Q: What is the starting design, and how does it sit on its target?

A: The target is a ketopantoate reductase C-terminal domain-containing protein from Pseudomonadota: MQSVQWGKLLLNLNNPVNALSDLPLRTQLMDRDYRCVVAALQTEALRALKAAGIPPAKVATAPPRWLPWILRLPNSVFTRVAARMLRMDAAARSSMWDDFQQGRTTEIDDLCGAVVRLSQSQGLSAPANGAMCQLIVAHRRGQRMSGAELRAALGI

The starting minibinder is: MTEEEREAIAFQKDFLQFLKYVLKLIKQNREMLKEDIKEAKRIIRTESGGKREKAKYLLKEYKRALKIAEKDIPVYKRKIKAAKKELKRMQ

A model of the two together, with the target as the first chain:
Amino acid sequence: MQSVQWGKLLLNLNNPVNALSDLPLRTQLMDRDYRCVVAALQTEALRALKAAGIPPAKVATAPPRWLPWILRLPNSVFTRVAARMLRMDAAARSSMWDDFQQGRTTEIDDLCGAVVRLSQSQGLSAPANGAMCQLIVAHRRGQRMSGAELRAALGI
Amino acid sequence: MTEEEREAIAFQKDFLQFLKYVLKLIKQNREMLKEDIKEAKRIIRTESGGKREKAKYLLKEYKRALKIAEKDIPVYKRKIKAAKKELKRMQ
């Protein structure tokens, strides 16, 4: 199902950010700079999906189009709005982080790469997703990028 | 009315709904914190040792969080008012 696949992709756009953060998911999500990076990736994806006439499926408790708005909330508000998302093991990390640490090929081309390709097919650009692809490919295992460094690298 | 104008109005209605949802959750958080404060105070009064000391720490944290929630409520009320005004201007 194309709609379900894109709905899941929107949530999974956090994975490359988590991998570059070298932090547990919960810790990374509590940092608004990292959340703003994910929100930018999702905003490009949502724009491309709308242009392509593909409505992403609702796979979380909020409509997909609210996800960037939720992520950009101040920490105090975000922890309340996203309480279910934050209910996870404090040490949990993304599968992409694990692949990254093991030197395995990550799924970046199927995540941010897919957003770039969809955007291009619609005559749109996806610069944040494109930059994320480049950062993941160039990144060395064990190197951490702060949320501020990621925002600077993506120009956001 | 163009399709672009129709889409902009739908986006603004959706954003208004989002802001209302956020305010609702902030208000719910405020009420939960009031209850958490009551319970922490009860534990401080009735318990001893580590349990009491943990409750003292939590009471301080709950009071700080309550202050933030109370400051956030008027902020989101103003955002909702502004969003309603913009929606009216667009229609």
């Amino acid at each position: 199902m194309q709609s379900v696949q894109w709905g899941k992709l929107l949530l999974n756009l956090n994975n490359p950010v988590n991998a570059l953060s070298d932090l547990p998911l919960r810790t990374q999500l509590m940092d608004r700079d990292y959340r703003c990076v994910v929100a930018a990736l999702q905003t490009e994806a949502l724009r491309a999906l709308k242009a392509a006439g593909i409505p992403p499926a609702k796979v979380a408790t909020a409509p997909p189009r609210w996800l960037p708005w939720i992520l950009r909330l101040p920490n105090s508000v975000f922890t309340r709005v996203a309480a279910r998302m934050l209910r996870m093991d404090a040490a949990a990390r993304s599968s992409m982080w694990d692949d990254f640490q093991q030197g395995r090929t990550t799924e970046i081309d199927d995540l941010c790469g897919a957003v770039v390709r969809l955007s291009q097919s619609q005559g749109l650009s996806a610069p944040a997703n494109g930059a994320m692809c480049q950062l993941i490919v160039a990144h060395r295992r064990g190197q951490r990028m702060s949320g501020a460094e990621l925002r600077a690298a993506l120009g956001i | 009315m163009t399709e672009e104008e129709r889409e902009a109005i739908a986006f603004q209605k959706d954003f208004l709904q989002f802001l209302k949802y956020v305010l609702k959750l902030i208000k719910q958080n405020r009420e939960m914190l009031k209850e958490d404060i009551k319970e922490a105070k009860r534990i401080i009064r009735t318990e001893s040792g580590g349990k009491r000391e943990k409750a003292k720490y939590l009471l301080k944290e709950y009071k700080r969080a309550l202050k933030i929630a109370e400051k956030d409520i008027p902020v989101y009320k103003r955002k909702i008012k502004a969003a309603k005004k913009e929606l009216k201007r667009m229609q």

Its first helix lays Phe11, Phe15, Phe18 and Tyr21 against a hydrophobic target patch of Trp66, Trp69, Ile70 and Leu73, while its second helix reaches target Val77. All structures and binding effects here are plausible predictions, not measurements. Edits are always to the binder, and the template is the best design so far.

Q: What does Asp14→Ala/Met32→Gln/Asp72→Trp do?

A: Asp14 forms a salt bridge with target Arg65 and a hydrogen bond with Trp66, Met32 has no steady contact, and Asp72 grazes target Ser76 and Val77. The mutant ranks level with the start, which remains the template. Ala14 loses both polar links, while Trp72 packs against target Pro74 and Val77 and hydrogen-bonds to Ser76, so loss and gain may cancel.

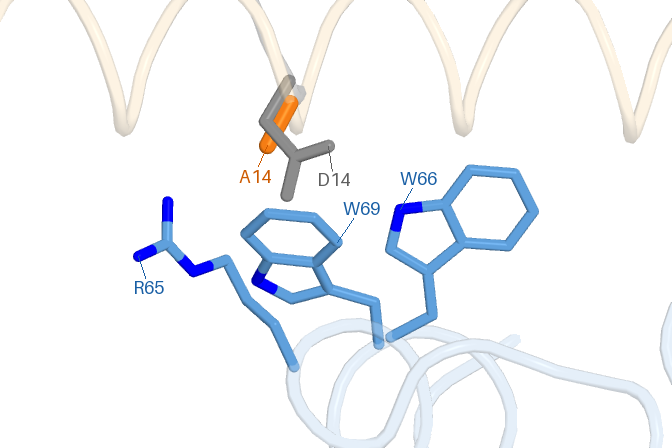
Asp14→Ala, with the old side chain gray, the new one orange, and target Arg65, Trp66 and Trp69 blue. Throughout, dashed lines are the polar contacts of just the one model drawn; the description keeps to bonds found in a majority of the models.

Q: And Leu25→Lys?

A: Leu25 rests on target Val81. The modelled interface improves, making this the template. Lys25 keeps that contact, and binder Asn29 gains a hydrogen bond to target Arg80. Lysine's long stem can probably cover the valine while its charged tip stays in water.

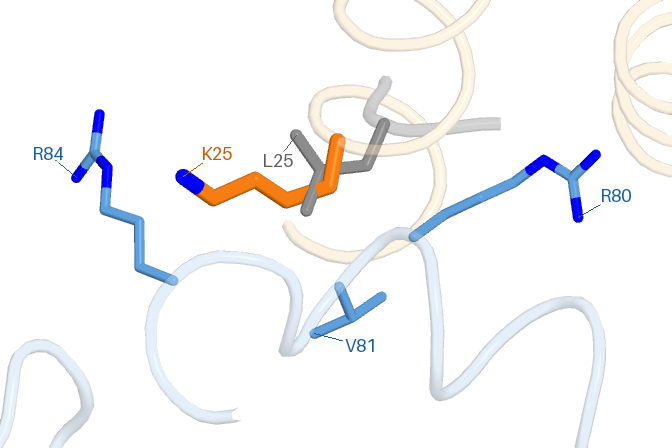
Leu25→Lys beside target Arg80, Val81 and Arg84.

Q: What about Asp14→Met?

A: Asp14 touches target Arg65, Trp66 and Trp69. This mutant ranks far lower. Met14 touches only Arg65, and Asn29 loses its hydrogen bond. Losing the acid's polar links with nothing in return is a likely cause.

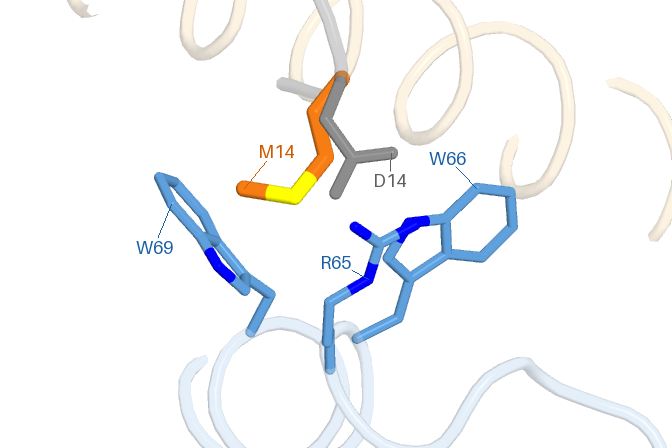
Asp14→Met near target Arg65, Trp66 and Trp69.

Q: How does Val22→Glu/Lys25→Ile/Ala69→Leu fare?

A: Val22 contacts target Leu73 and Val81, Lys25 contacts Val81, and binder Ala69 brushes target Arg80. The combination is predicted to be very damaging, and no reliable pose emerges. Burying glutamate among hydrophobic residues could be costly, but no edit is isolated.

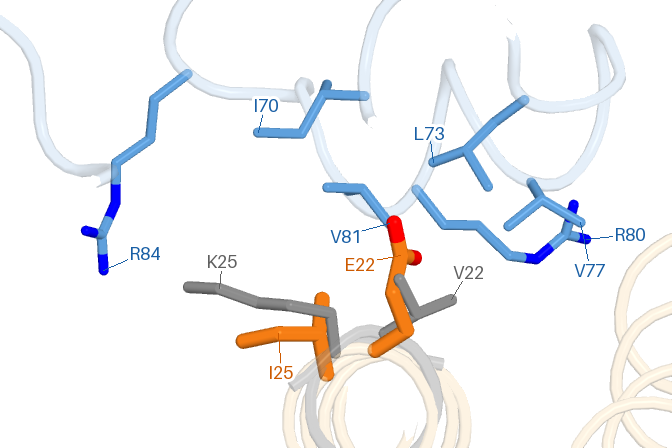
Val22→Glu/Lys25→Ile laid onto the template's pose, near target Leu73, Val77 and Val81.

Q: And Ala65→Asp?

A: Binder Ala65 hydrogen-bonds to target Arg80 through its backbone. The edit is predicted to be tolerated, and the template stays. Asp65 forms a salt bridge with Arg80, perhaps just trading one polar link for another.

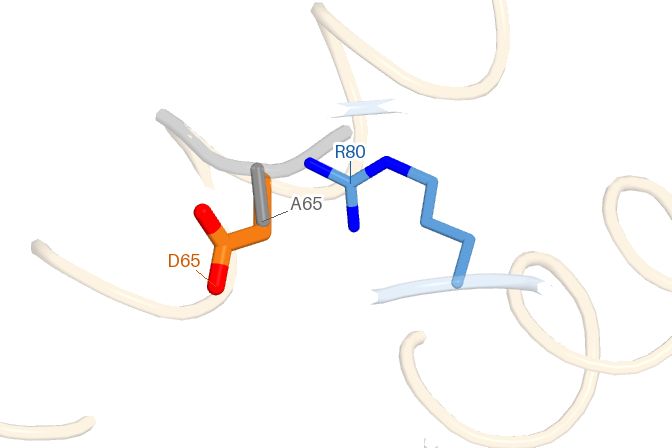
Ala65→Asp beside target Arg80.

Q: What happens with Val22→Ile/Asn29→Asp/Tyr76→Ile?

A: Val22 meets target Leu73 and Val81, Asn29 bonds to Arg80, and binder Tyr76 lies on target Val77. The ranking hardly moves. Asp29 pairs with Arg80 and Ile76 still covers Val77, but Ile22 loses Leu73 and Lys25 leaves Val81. Again, a salt bridge comes with no net gain.

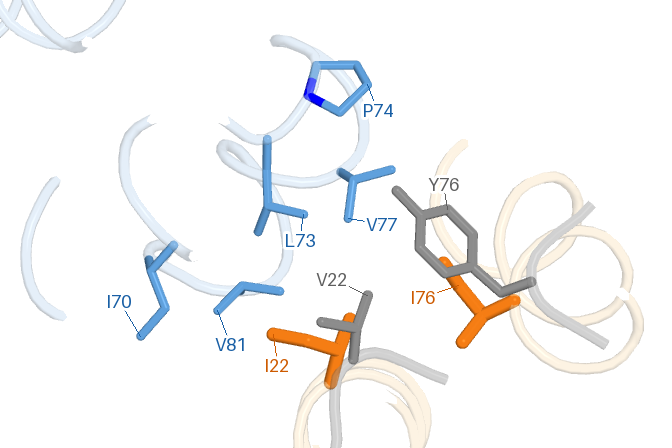
Val22→Ile/Tyr76→Ile near target Leu73, Val77 and Val81.

Q: What about Asn29→Trp?

A: Asn29 both touches and hydrogen-bonds to target Arg80. The modelled interface holds steady. Trp29 lies against the arginine without that bond, suggesting that packing can substitute for it.

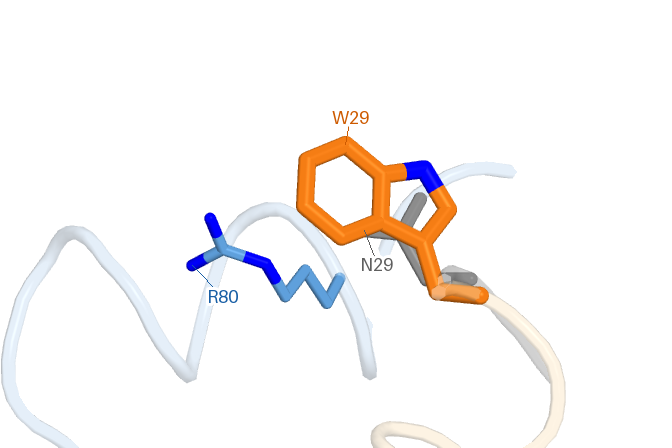
Asn29→Trp beside target Arg80.

Q: And Phe18→Trp?

A: Phe18 nestles among target Trp66, Trp69, Ile70 and Leu73. The modelled interface deteriorates sharply. Trp18 keeps the same partners, so contacts alone explain little. The larger ring may crowd the site, as binder Asp14 stops packing against Trp66.

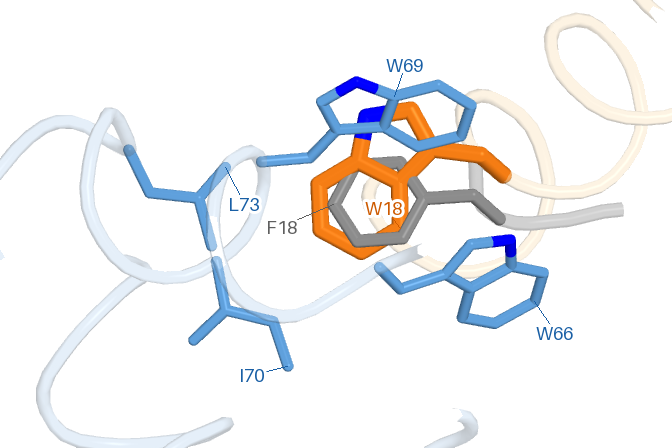
Phe18→Trp among target Trp66, Trp69, Ile70 and Leu73.

Q: How does Phe15→Met/Lys25→Leu/Ala69→Trp fare?

A: Phe15 leans on target Trp69, Lys25 on Val81, and binder Ala69 only skims target Arg80. The mutant ranks much lower. Met15 and Leu25 keep those partners and the new tryptophan presses on Arg80, but binder Asp14 and Gln17 lose packing with target Trp66, and Val22 with Leu73. Restoring leucine reverses an earlier gain, though the other edits may also contribute.

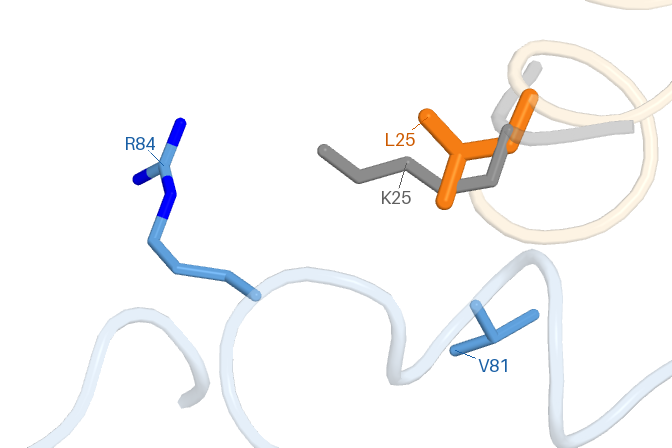
Lys25→Leu near target Val81 and Arg84.

Q: What does Val22→Ile do alone?

A: Val22 spans target Leu73 and Val81. This edit is predicted to be tolerated, without benefit. Ile22 retains only Val81, and binder Phe18 also loses Leu73. There seems to be room for an extra carbon, but no reward.

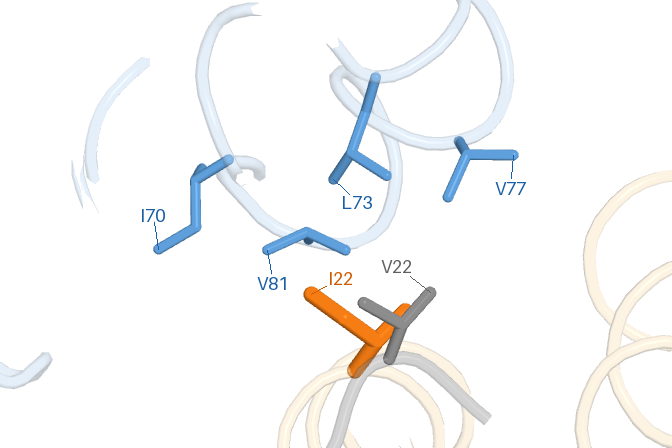
Val22→Ile near target Leu73 and Val81.

Q: And Gln17→Arg/Ala65→Tyr/Tyr76→His?

A: Gln17 touches target Trp66, Ala65's backbone bonds to target Arg80, and Tyr76 covers target Val77. The mutant ranks lower. Arg17 and His76 keep their partners, but Arg17 sits near the like-charged target Arg65, and both Tyr65 and Asn29 lack hydrogen bonds to Arg80. Repulsion and lost bonds may share the blame.

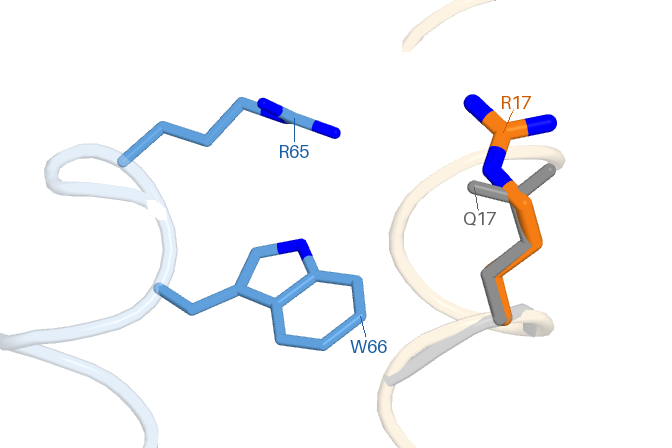
Gln17→Arg beside target Arg65 and Trp66.

Q: What about Phe11→Leu/Tyr21→Phe/Val22→Phe?

A: Phe11 contacts target Trp69, Tyr21 contacts Trp66 and Val81, and Val22 contacts Leu73 and Val81. The modelled interface deteriorates badly, leaving the binder's placement uncertain. Phe22 may be too bulky, although the lost ring at 11 or hydroxyl at 21 could also matter.

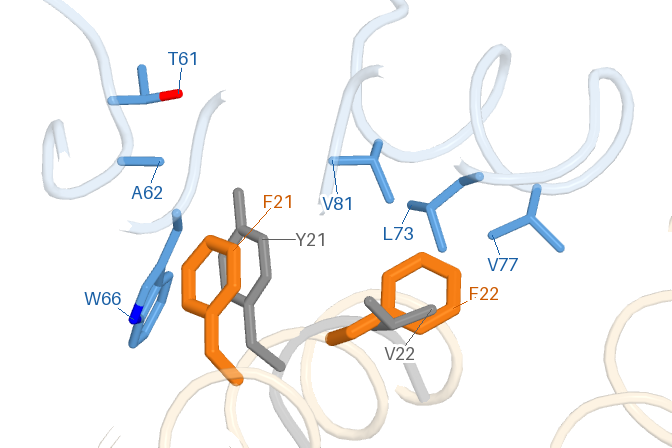
Tyr21→Phe/Val22→Phe near target Trp66, Leu73 and Val81.

Q: And Asp14→Ala/Phe15→Ile/Gln17→Tyr?

A: Asp14 links to target Arg65 and Trp66, Phe15 touches Trp69, and Gln17 touches Trp66. These edits are predicted to be severely damaging, with no dependable pose. Ala14 appeared earlier without a net loss, so the other edits, or the absence of Trp72, may make the difference.

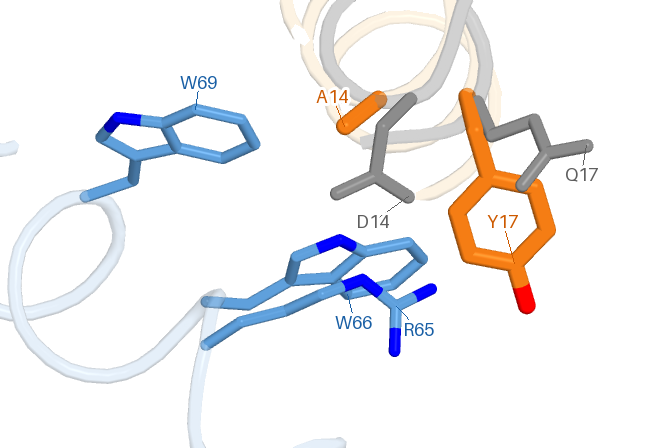
Asp14→Ala/Gln17→Tyr laid onto the template's pose, near target Arg65, Trp66 and Trp69.

Q: What happens with Lys25→Val/Lys27→Ile/Asp72→Phe?

A: Lys25 rests on target Val81, Lys27 has no lasting contact, and Asp72 hydrogen-bonds to target Ser76. The mutant ranks higher and becomes the template. Val25 touches target Arg80 and Val81, Ile27 stays off the interface, and Phe72 packs against target Pro74 and Val77. A ring plausibly suits that nonpolar surface better than an acid, though its effect is not isolated.

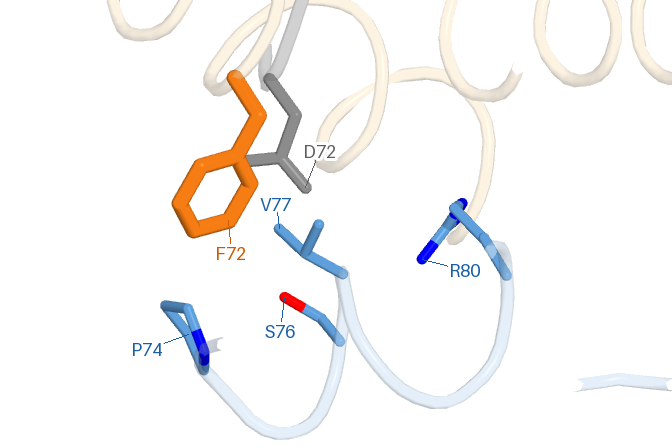
Asp72→Phe near target Pro74, Ser76 and Val77.

Q: And Tyr21→Trp?

A: Tyr21 lies against target Trp66. The modelled interface is essentially no better or worse, so the template stands. Trp21 also reaches target Ile70 and Val81, a reminder that wider contact need not raise the ranking.

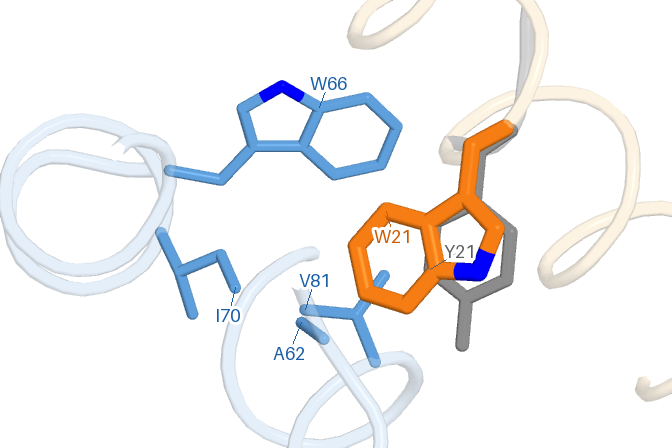
Tyr21→Trp near target Trp66, Ile70 and Val81.

Q: What about Val25→Lys?

A: Val25 touches target Arg80 and Val81. The edit is predicted to be advantageous and is carried forward. Lys25 keeps Val81, despite the positive target Arg84 nearby. Binder Tyr21 gains a hydrogen bond to target Thr61 and packing with Ala62 and Ile70, while Val22 leaves Val81 and Ala65 loses its bond to Arg80. The benefit may come from this reseating, and it suggests that the previous gain came from Phe72 or Ile27.

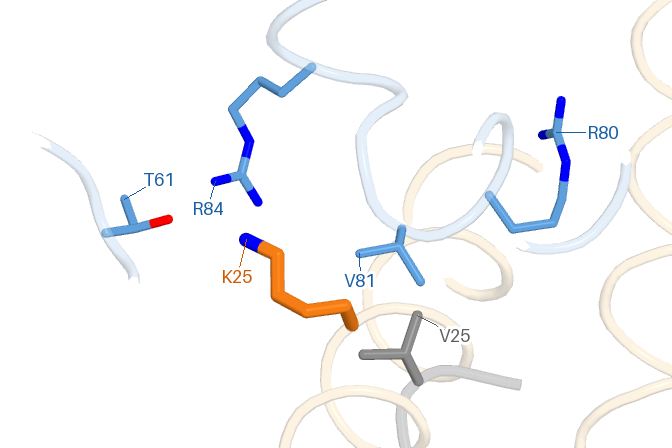
Val25→Lys with target Thr61, Arg80, Val81 and Arg84.

Q: Which design is best overall?

A: That mutant, which carries Leu25→Lys/Lys27→Ile/Asp72→Phe and ranks far higher than the start, with a confidently modelled interface: MTEEEREAIAFQKDFLQFLKYVLKKIIQNREMLKEDIKEAKRIIRTESGGKREKAKYLLKEYKRALKIAEKFIPVYKRKIKAAKKELKRMQ

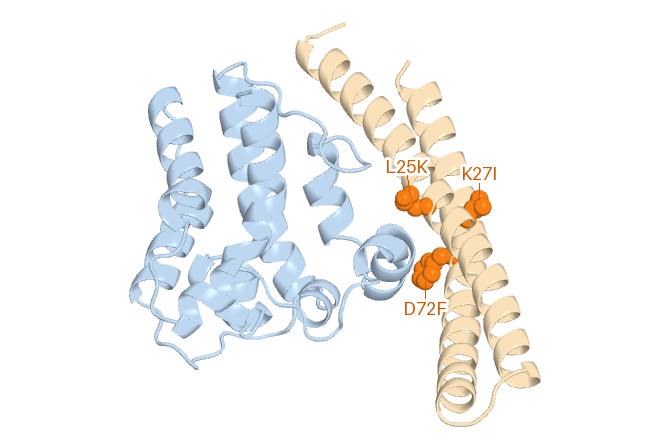
The final complex, with the target pale blue, the binder pale orange and side chains that differ from the start as orange spheres.

Q: What does this target want from a binder?

A: The predictions favor an aromatic face over the target's tryptophan patch: Phe11 and Phe15 on Trp69, Phe18 at the centre, and tyrosine or tryptophan at 21. They favor Asp14 opposite target Arg65 and Trp66, valine or isoleucine at 22, and lysine over leucine or valine at 25, against target Val81. A ring at 72 probably helps cover target Val77, alongside binder Tyr76. Position 29 accepts varied partners for target Arg80, and in the final model binder Met32 and Asp36 also engage target Arg87.

They disfavor tryptophan at 18 and methionine at 14. Evidence from combined edits also cautions against charge or a large ring at 22, arginine at 17, bulk at binder position 69, and removing the rings at 11 and 15.